# Minibinder designs against an EthD domain-containing protein

The target was an EthD domain-containing protein from Emericellopsis.

Target sequence: MAFNLMIIYPNGSEAHFDMEYYLGTHMPRVENIWRPLGLVHWKVIHFNAPGRQGEDNDDDRGAQGCSSSKCSSSIGNILTFQSEACYQNAMQCAAAKDICSNTARFSDQQPILITGATVALGPLG

Starting binder: MSFLKIESFTMELEIDDDGVYVTVTFKINGDEDLRITEKHKILNADPKDEEQIKEIFKQLAFFFAEMLEDFGLEEIKRLFEEN

The predicted pose of the binder on its target:
């Protein structure tokens, strides 16, 4: 049964996220290490959670050039493993600490880490 | 006709001695209505920090909402057919 690791980097007034490094360097490294351990796919999305940081900010950085490292949205990544056992093996592999400690290279936020799977699927009566 | 649409979802928070959990149930309308339930553990939550948990819960609600809008019609149909 597929098992997901979901990672959220929250938006914030001081939040910075280097999407170019994340997609160009970090995630390819993660994929190379974890695909042999059962990683099936990963998907990165932007979203905006309301609150102090979830208000409508300007859609662009105005007349100034935009930096890909600054983000007014939350970033989410869904990593799907073949099974929970595969996920646990990936978290126990020697490279897992380096992967987790590399967060400081692209984000200044502590991520929210969520794991889980579908536990029921059925038609409504 | 073959159109699938998310009618609603609910999130239920559970805090116990070994962790913080969220159960999400999606109700999907189509030719046949479908219910999908997922159980999730929040790994780096402090069970005693209610403000942290509330913020995490809010982030999750919007994450799931955005994730499902980004799912194409094909992905929802695939989940429905695999039942």
């Amino acid at each position: 049964m597929a098992f997901n690791l979901m990672i959220i980097y929250p938006n914030g007034s001081e939040a910075h996220f280097d999407m170019e490094y994340y997609l160009g360097t970090h995630m390819p490294r993660v994929e190379n290490i974890w695909r042999p351990l059962g990683l099936v796919h990963w998907k990165v999305i932007h979203f905006n959670a309301p609150g102090r940081q979830g208000e409508d900010n300007d859609d662009d950085r105005g007349a100034q050039g935009c930096s890909s490292s600054k983000c007014s949205s939350s970033i989410g990544n869904i990593l799907t493993f073949q099974s929970e056992a595969c996920y646990q093996n990936a978290m126990q592999c020697a490279a897992a600490k380096d992967i987790c400690s590399n967060t400081a290279r692209f984000s200044d936020q502590q991520p929210i880490l969520i794991t889980g799977a579908t536990v029921a699927l059925g038609p409504l009566g | 006709m073959s159109f699938l649409k998310i009618e609603s979802f609910t999130m239920e928070l559970e805090i116990d001695d070994d962790g913080v959990y969220v159960t999400v149930t999606f109700k999907i309308n189509g030719d046949e209505d479908l219910r999908i339930t997922e159980k999730h553990k929040i790994l780096n939550a402090d069970p005693k920090d209610e403000e942290q948990i509330k913020e995490i819960f809010k982030q999750l609600a919007f994450f799931f909402a955005e994730m499902l809008e980004d799912f194409g019609l094909e992905e929802i149909k695939r989940l429905f057919e695999e039942n």

All structures and binding effects described here were predicted by computation, not measured.

Round 1. Glu38Ser changed a residue in the binder's third strand that lay against target Ala117 and Thr118 and hydrogen-bonded to the latter. The modelled interface improved, and this design became the current lead. Serine only grazed target residues 117–119, but binder His40, Ile42 and Phe64 gained contacts at target Ile114 or Thr115, while Asp33 and Arg35 left target Leu124. A small, uncharged side chain may have let the strand settle closer.

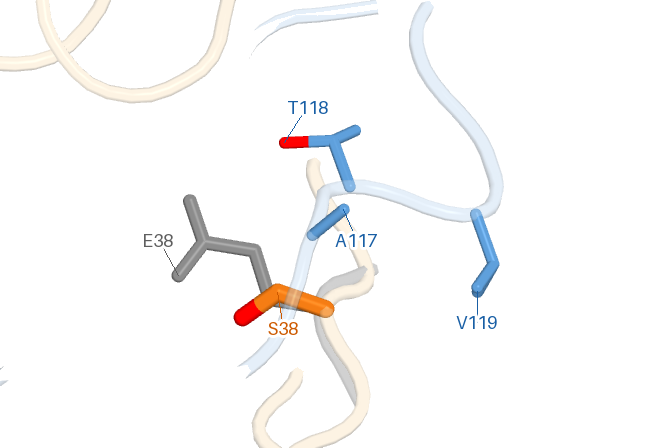
Glu38Ser beside target Ala117, Thr118 and Val119, with the old side chain gray, the new one orange and target residues blue. In every panel, a dashed line is a polar contact in that particular model; the text counts only contacts that most of the models share.

Round 2. Ile56Thr altered a residue in the binder's first helix that rested on target Ile112. The result was a predicted loss. Threonine still reached Ile112, but binder Gln59 lost its hydrogen bond to target Ser74. A smaller, more polar side chain probably covered the hydrophobic isoleucine less well.

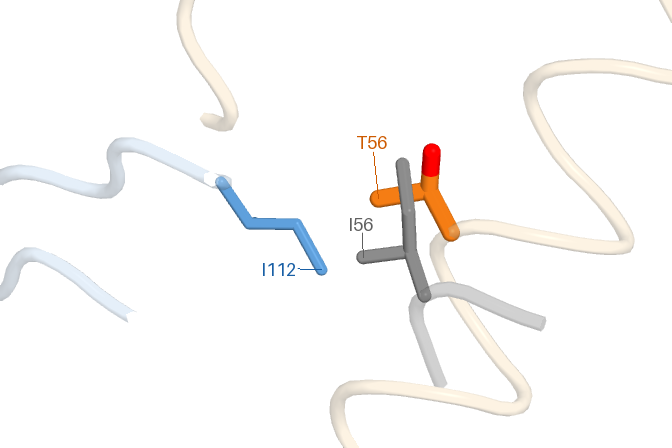
Ile56Thr with target Ile112.

Round 3. Phe71Tyr added a hydroxyl to a binder loop residue touching target Lys43, Ile45 and Ile78. The modelled interface deteriorated. Tyrosine retained only Ile45, suggesting that the ring had shifted to accommodate its polar tip.

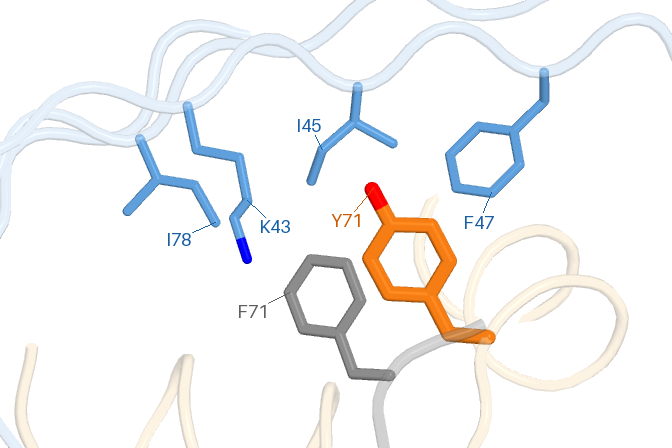
Phe71Tyr with target Lys43, Ile45, Phe47 and Ile78.

Round 4. Phe62Met replaced a ring in the binder's first helix that lay against target Phe47 and Pro50. A predicted loss followed. Methionine left both partners and merely brushed target Ser72. The flexible chain was probably a poor substitute for a flat face against those two rings.

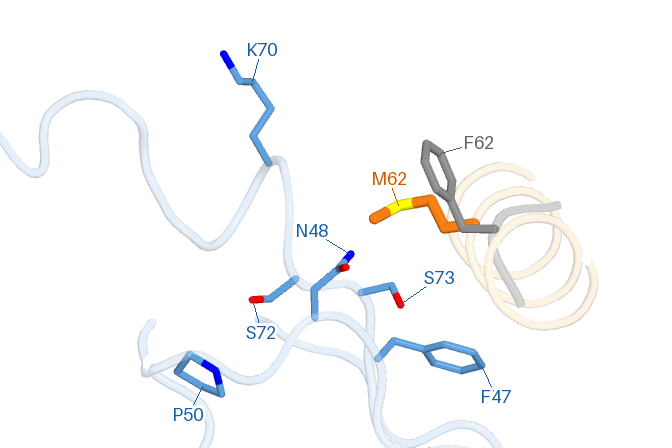
Phe62Met with target Phe47, Asn48, Pro50, Lys70, Ser72 and Ser73.

Round 5. Ile42Ser swapped a third-strand binder residue in contact with target Ile114. The predicted loss was large. The binder could no longer be placed reliably, so no new contacts could be read. Serine may have removed hydrophobic support for both the interface and the binder's own fold.

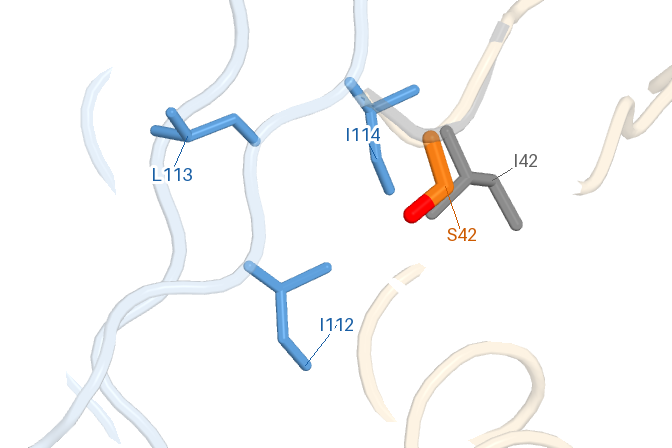
Ile42Ser with target Ile112, Leu113 and Ile114.

Round 6. Phe63Val changed a first-helix binder residue surrounded by target Met6, Ile8, Ile45, Phe47, Gly76 and Ile78. The modelled interface deteriorated sharply. Valine reached only Ile8 and Phe47, and binder Phe64 and Phe71 also lost contacts. It was apparently too short to fill this broad hydrophobic pocket.

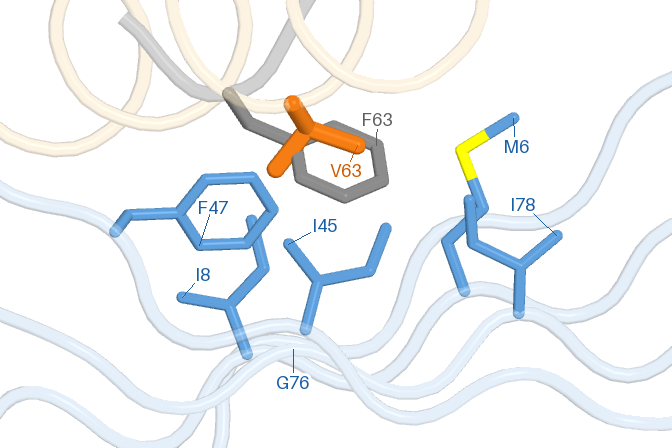
Phe63Val with target Met6, Ile8, Ile45, Phe47, Gly76 and Ile78.

Round 7. Thr37Pro + Asn44Gly altered both ends of the binder's strand pairing with the target. Thr37 had made backbone hydrogen bonds with target Val119 and Ala120, and loop residue Asn44 had bonded to the backbone of target Pro111 and Leu113. Together the swaps brought a large predicted loss, leaving the binder's position uncertain. Proline lacks the backbone NH used in strand pairing, and glycine has no side chain to bond with, so either or both could have been responsible.

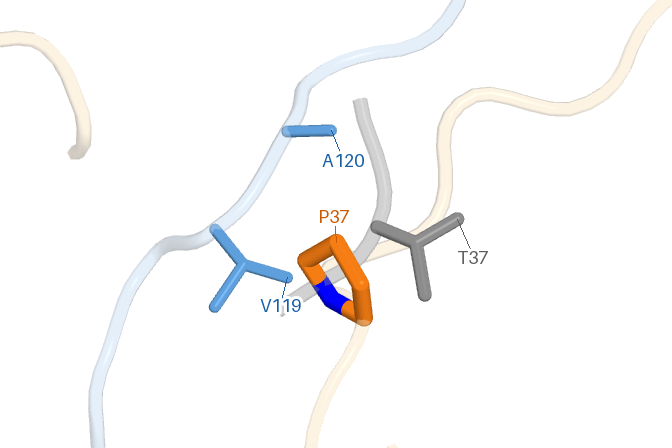
Thr37Pro with target Val119 and Ala120.

Round 8. Leu43Tyr changed a binder loop residue that touched target Leu113 and Thr115 and shared a backbone hydrogen bond with Leu113. The modelled interface deteriorated greatly. Tyrosine preserved those contacts, but neighbouring binder Asn44 lost its bonds to target Pro111 and Leu113. The bulky ring may have displaced the loop.

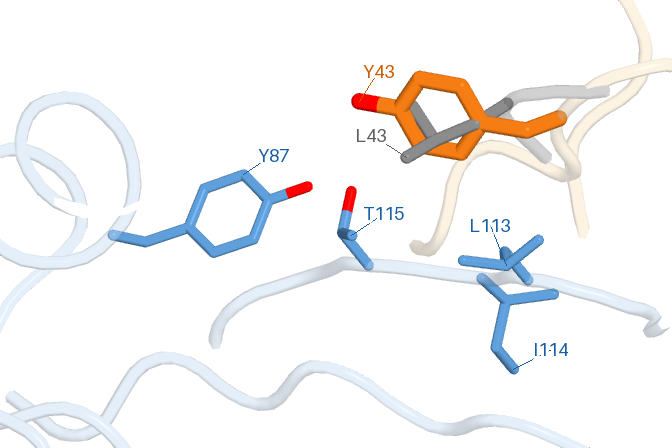
Leu43Tyr with target Tyr87, Leu113, Ile114 and Thr115.

Round 9. Phe71Ile + Asn83Asp replaced the binder loop ring touching target Lys43, Ile45 and Ile78, along with the last binder residue, which grazed target Ala2, Val40 and Thr80. The pair gave a predicted loss. Ile71 kept Lys43 and Ile45 but missed Ile78, and Asp83 only brushed target Met1. Tyrosine at 71 had also lost Ile78, hinting that this contact mattered, although the added charge at 83 could have contributed.

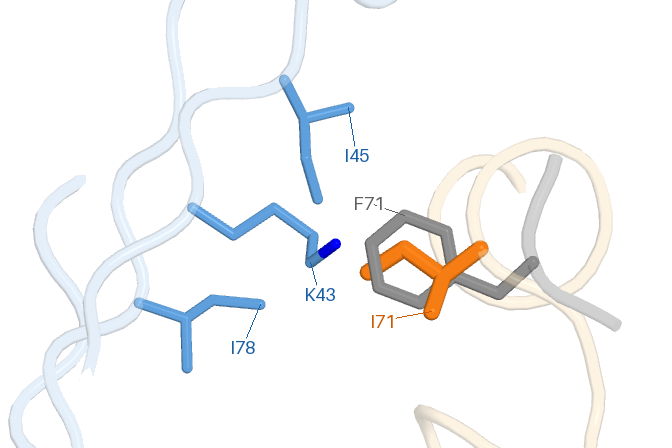
Phe71Ile with target Lys43, Ile45 and Ile78.

Round 10. His40Tyr + Leu79Ile changed the binder's third strand and second helix. His40 had contacted target Met6, Ile114, Thr115 and Gly116, while Leu79 had touched target Ile78 and made a backbone hydrogen bond to target Asn4. The pair produced a predicted gain and was carried forward in the current lead. Both new residues kept the same partners, and binder Ser38 gained a hydrogen bond to target Thr118. The larger ring may have covered Met6 and Ile114 better, or isoleucine may have fitted more snugly, but neither swap was tested alone.

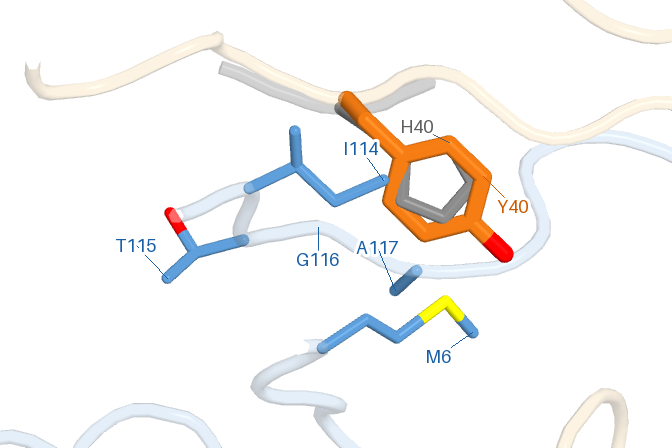
His40Tyr with target Met6, Ile114, Thr115, Gly116 and Ala117.

Round 11. Glu55Lys reversed the charge of a first-helix binder residue with no consistent target contact. The modelled interface was essentially unchanged, and the swap was not kept. Lysine found no lasting partner either, so charge here seemed to matter little.

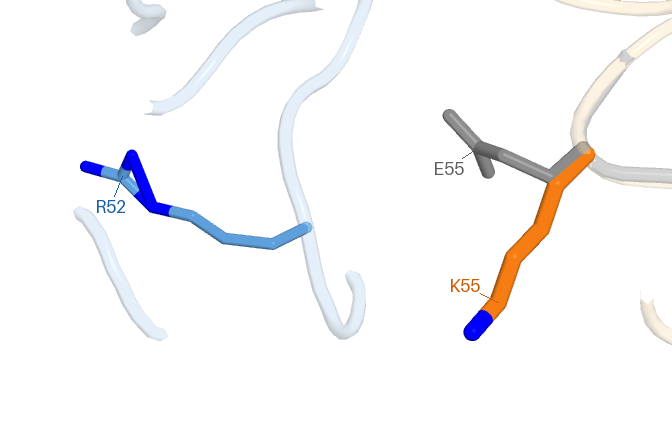
Glu55Lys with target Arg52.

Round 12. Arg78Lys exchanged one positive side chain for another in the binder's second helix, where arginine leaned on target His41. The modelled interface improved, making this design the current lead. Lysine touched the same histidine. Its slimmer tip may have fitted more easily, but the contacts did not explain the gain.

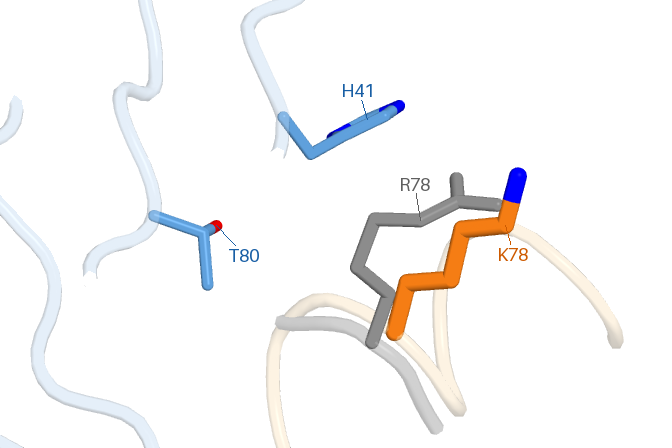
Arg78Lys with target His41 and Thr80.

Round 13. Leu60Ser replaced a first-helix binder residue seated against target Ile8 and Ile114. A large predicted loss resulted. Serine scarcely reached either one. Further away, binder Phe71 lost target Ile78, Lys78 lost target His41, and Ile79 lost its bond to target Asn4. Leucine had probably helped seat the whole helical face.

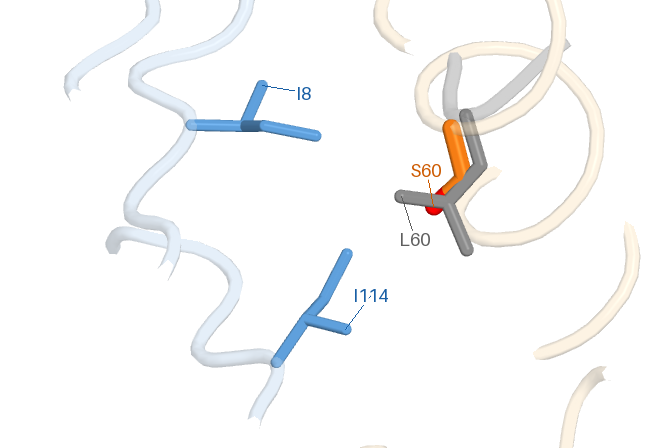
Leu60Ser with target Ile8 and Ile114.

Round 14. Leu43Val shortened the binder loop residue lying on target Leu113 and Thr115. The modelled interface held steady, and the current lead kept leucine. Valine preserved both contacts and the backbone bond to Leu113, and binder Asn44 kept its bonds. Alongside round 8, this suggested room for a modest aliphatic side chain but not a large ring.

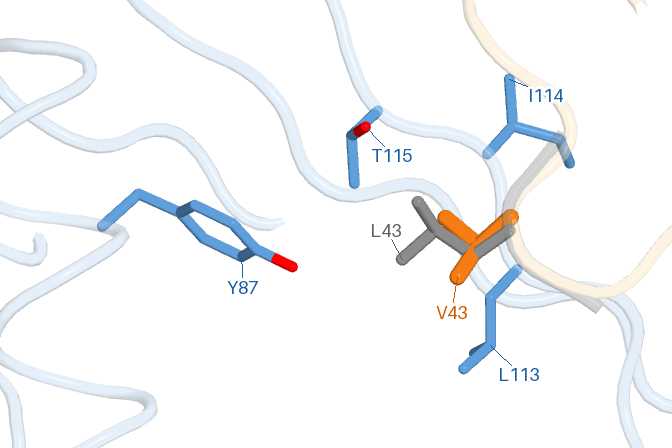
Leu43Val with target Tyr87, Leu113, Ile114 and Thr115.

Round 15. Ile79Met changed the second-helix binder residue that now touched target His41 and Ile78 and bonded through its backbone to target Asn4. This swap gave a predicted loss. Methionine held no consistent contact, and binder Lys78 also left His41. Leucine and isoleucine had both engaged the target, so a compact, branched side chain probably anchored this helix better.

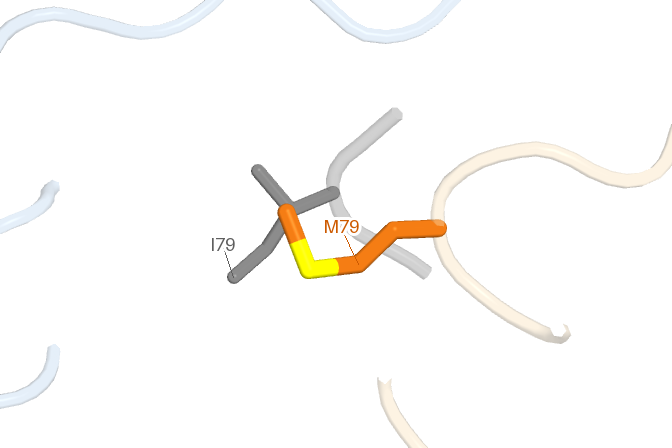
Ile79Met, with the old binder overlaid on the new pose and no target residue near enough to draw.

Round 16. Phe63Tyr added a hydroxyl to the binder ring nestled among target Met6, Ile8, Ile45, Phe47, Gly76 and Ile78. The modelled interface deteriorated, though less than with valine. Tyrosine kept all those partners except Ile78, and binder Lys78 lost target His41. The ring probably still filled the pocket, but its hydroxyl was ill suited to the nonpolar surroundings.

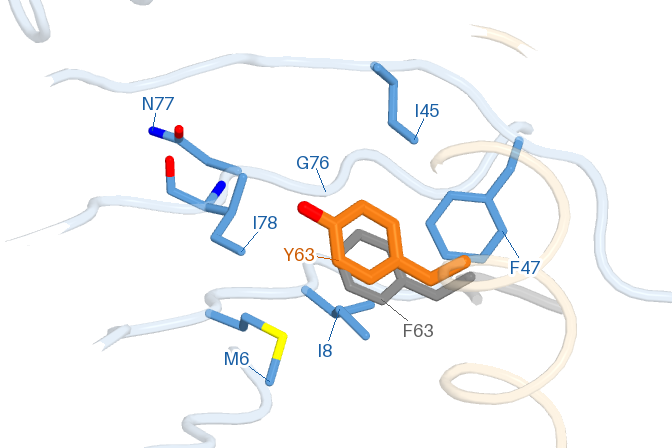
Phe63Tyr with target Met6, Ile8, Ile45, Phe47, Gly76, Asn77 and Ile78.

The best design came from round 12 and carried Glu38Ser + His40Tyr + Arg78Lys + Leu79Ile. It showed a large predicted gain over the start, and its interface was modelled with confidence.

Final binder: MSFLKIESFTMELEIDDDGVYVTVTFKINGDEDLRITSKYKILNADPKDEEQIKEIFKQLAFFFAEMLEDFGLEEIKKIFEEN

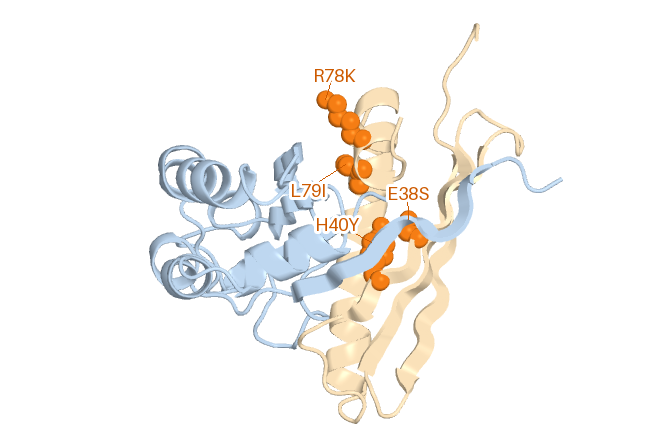
The final complex, with the target pale blue, the binder pale orange and side chains that differ from the start shown as orange spheres.

The predictions favored a binder that paired a strand with target residues 113–122, using the backbones of binder Arg35, Thr37, Lys39, Lys41 and Leu43, with Asn44 securing the end. Along this stretch they favored small, neutral serine at 38, hydrophobic isoleucine at 42, and leucine or valine at 43. Tyrosine at 40 was favored, though tested only together with isoleucine at 79.

They also favored hydrophobic cover for the adjoining target surface: binder Ile56 on target Ile112, Leu60 on Ile8 and Ile114, Phe62 on Phe47 and Pro50, Phe63 in the pocket around Met6 and Ile45, and Phe71 reaching Ile78. In the second helix, binder Lys78 and a branched residue at 79 suited the region around target His41.

The modelled results argued most strongly against serine at binder position 42 or 60, valine at 63, tyrosine at 43, and proline at 37 combined with glycine at 44. Smaller predicted losses counted against threonine at 56, methionine at 62 or 79, and a hydroxyl on the ring at 63 or 71.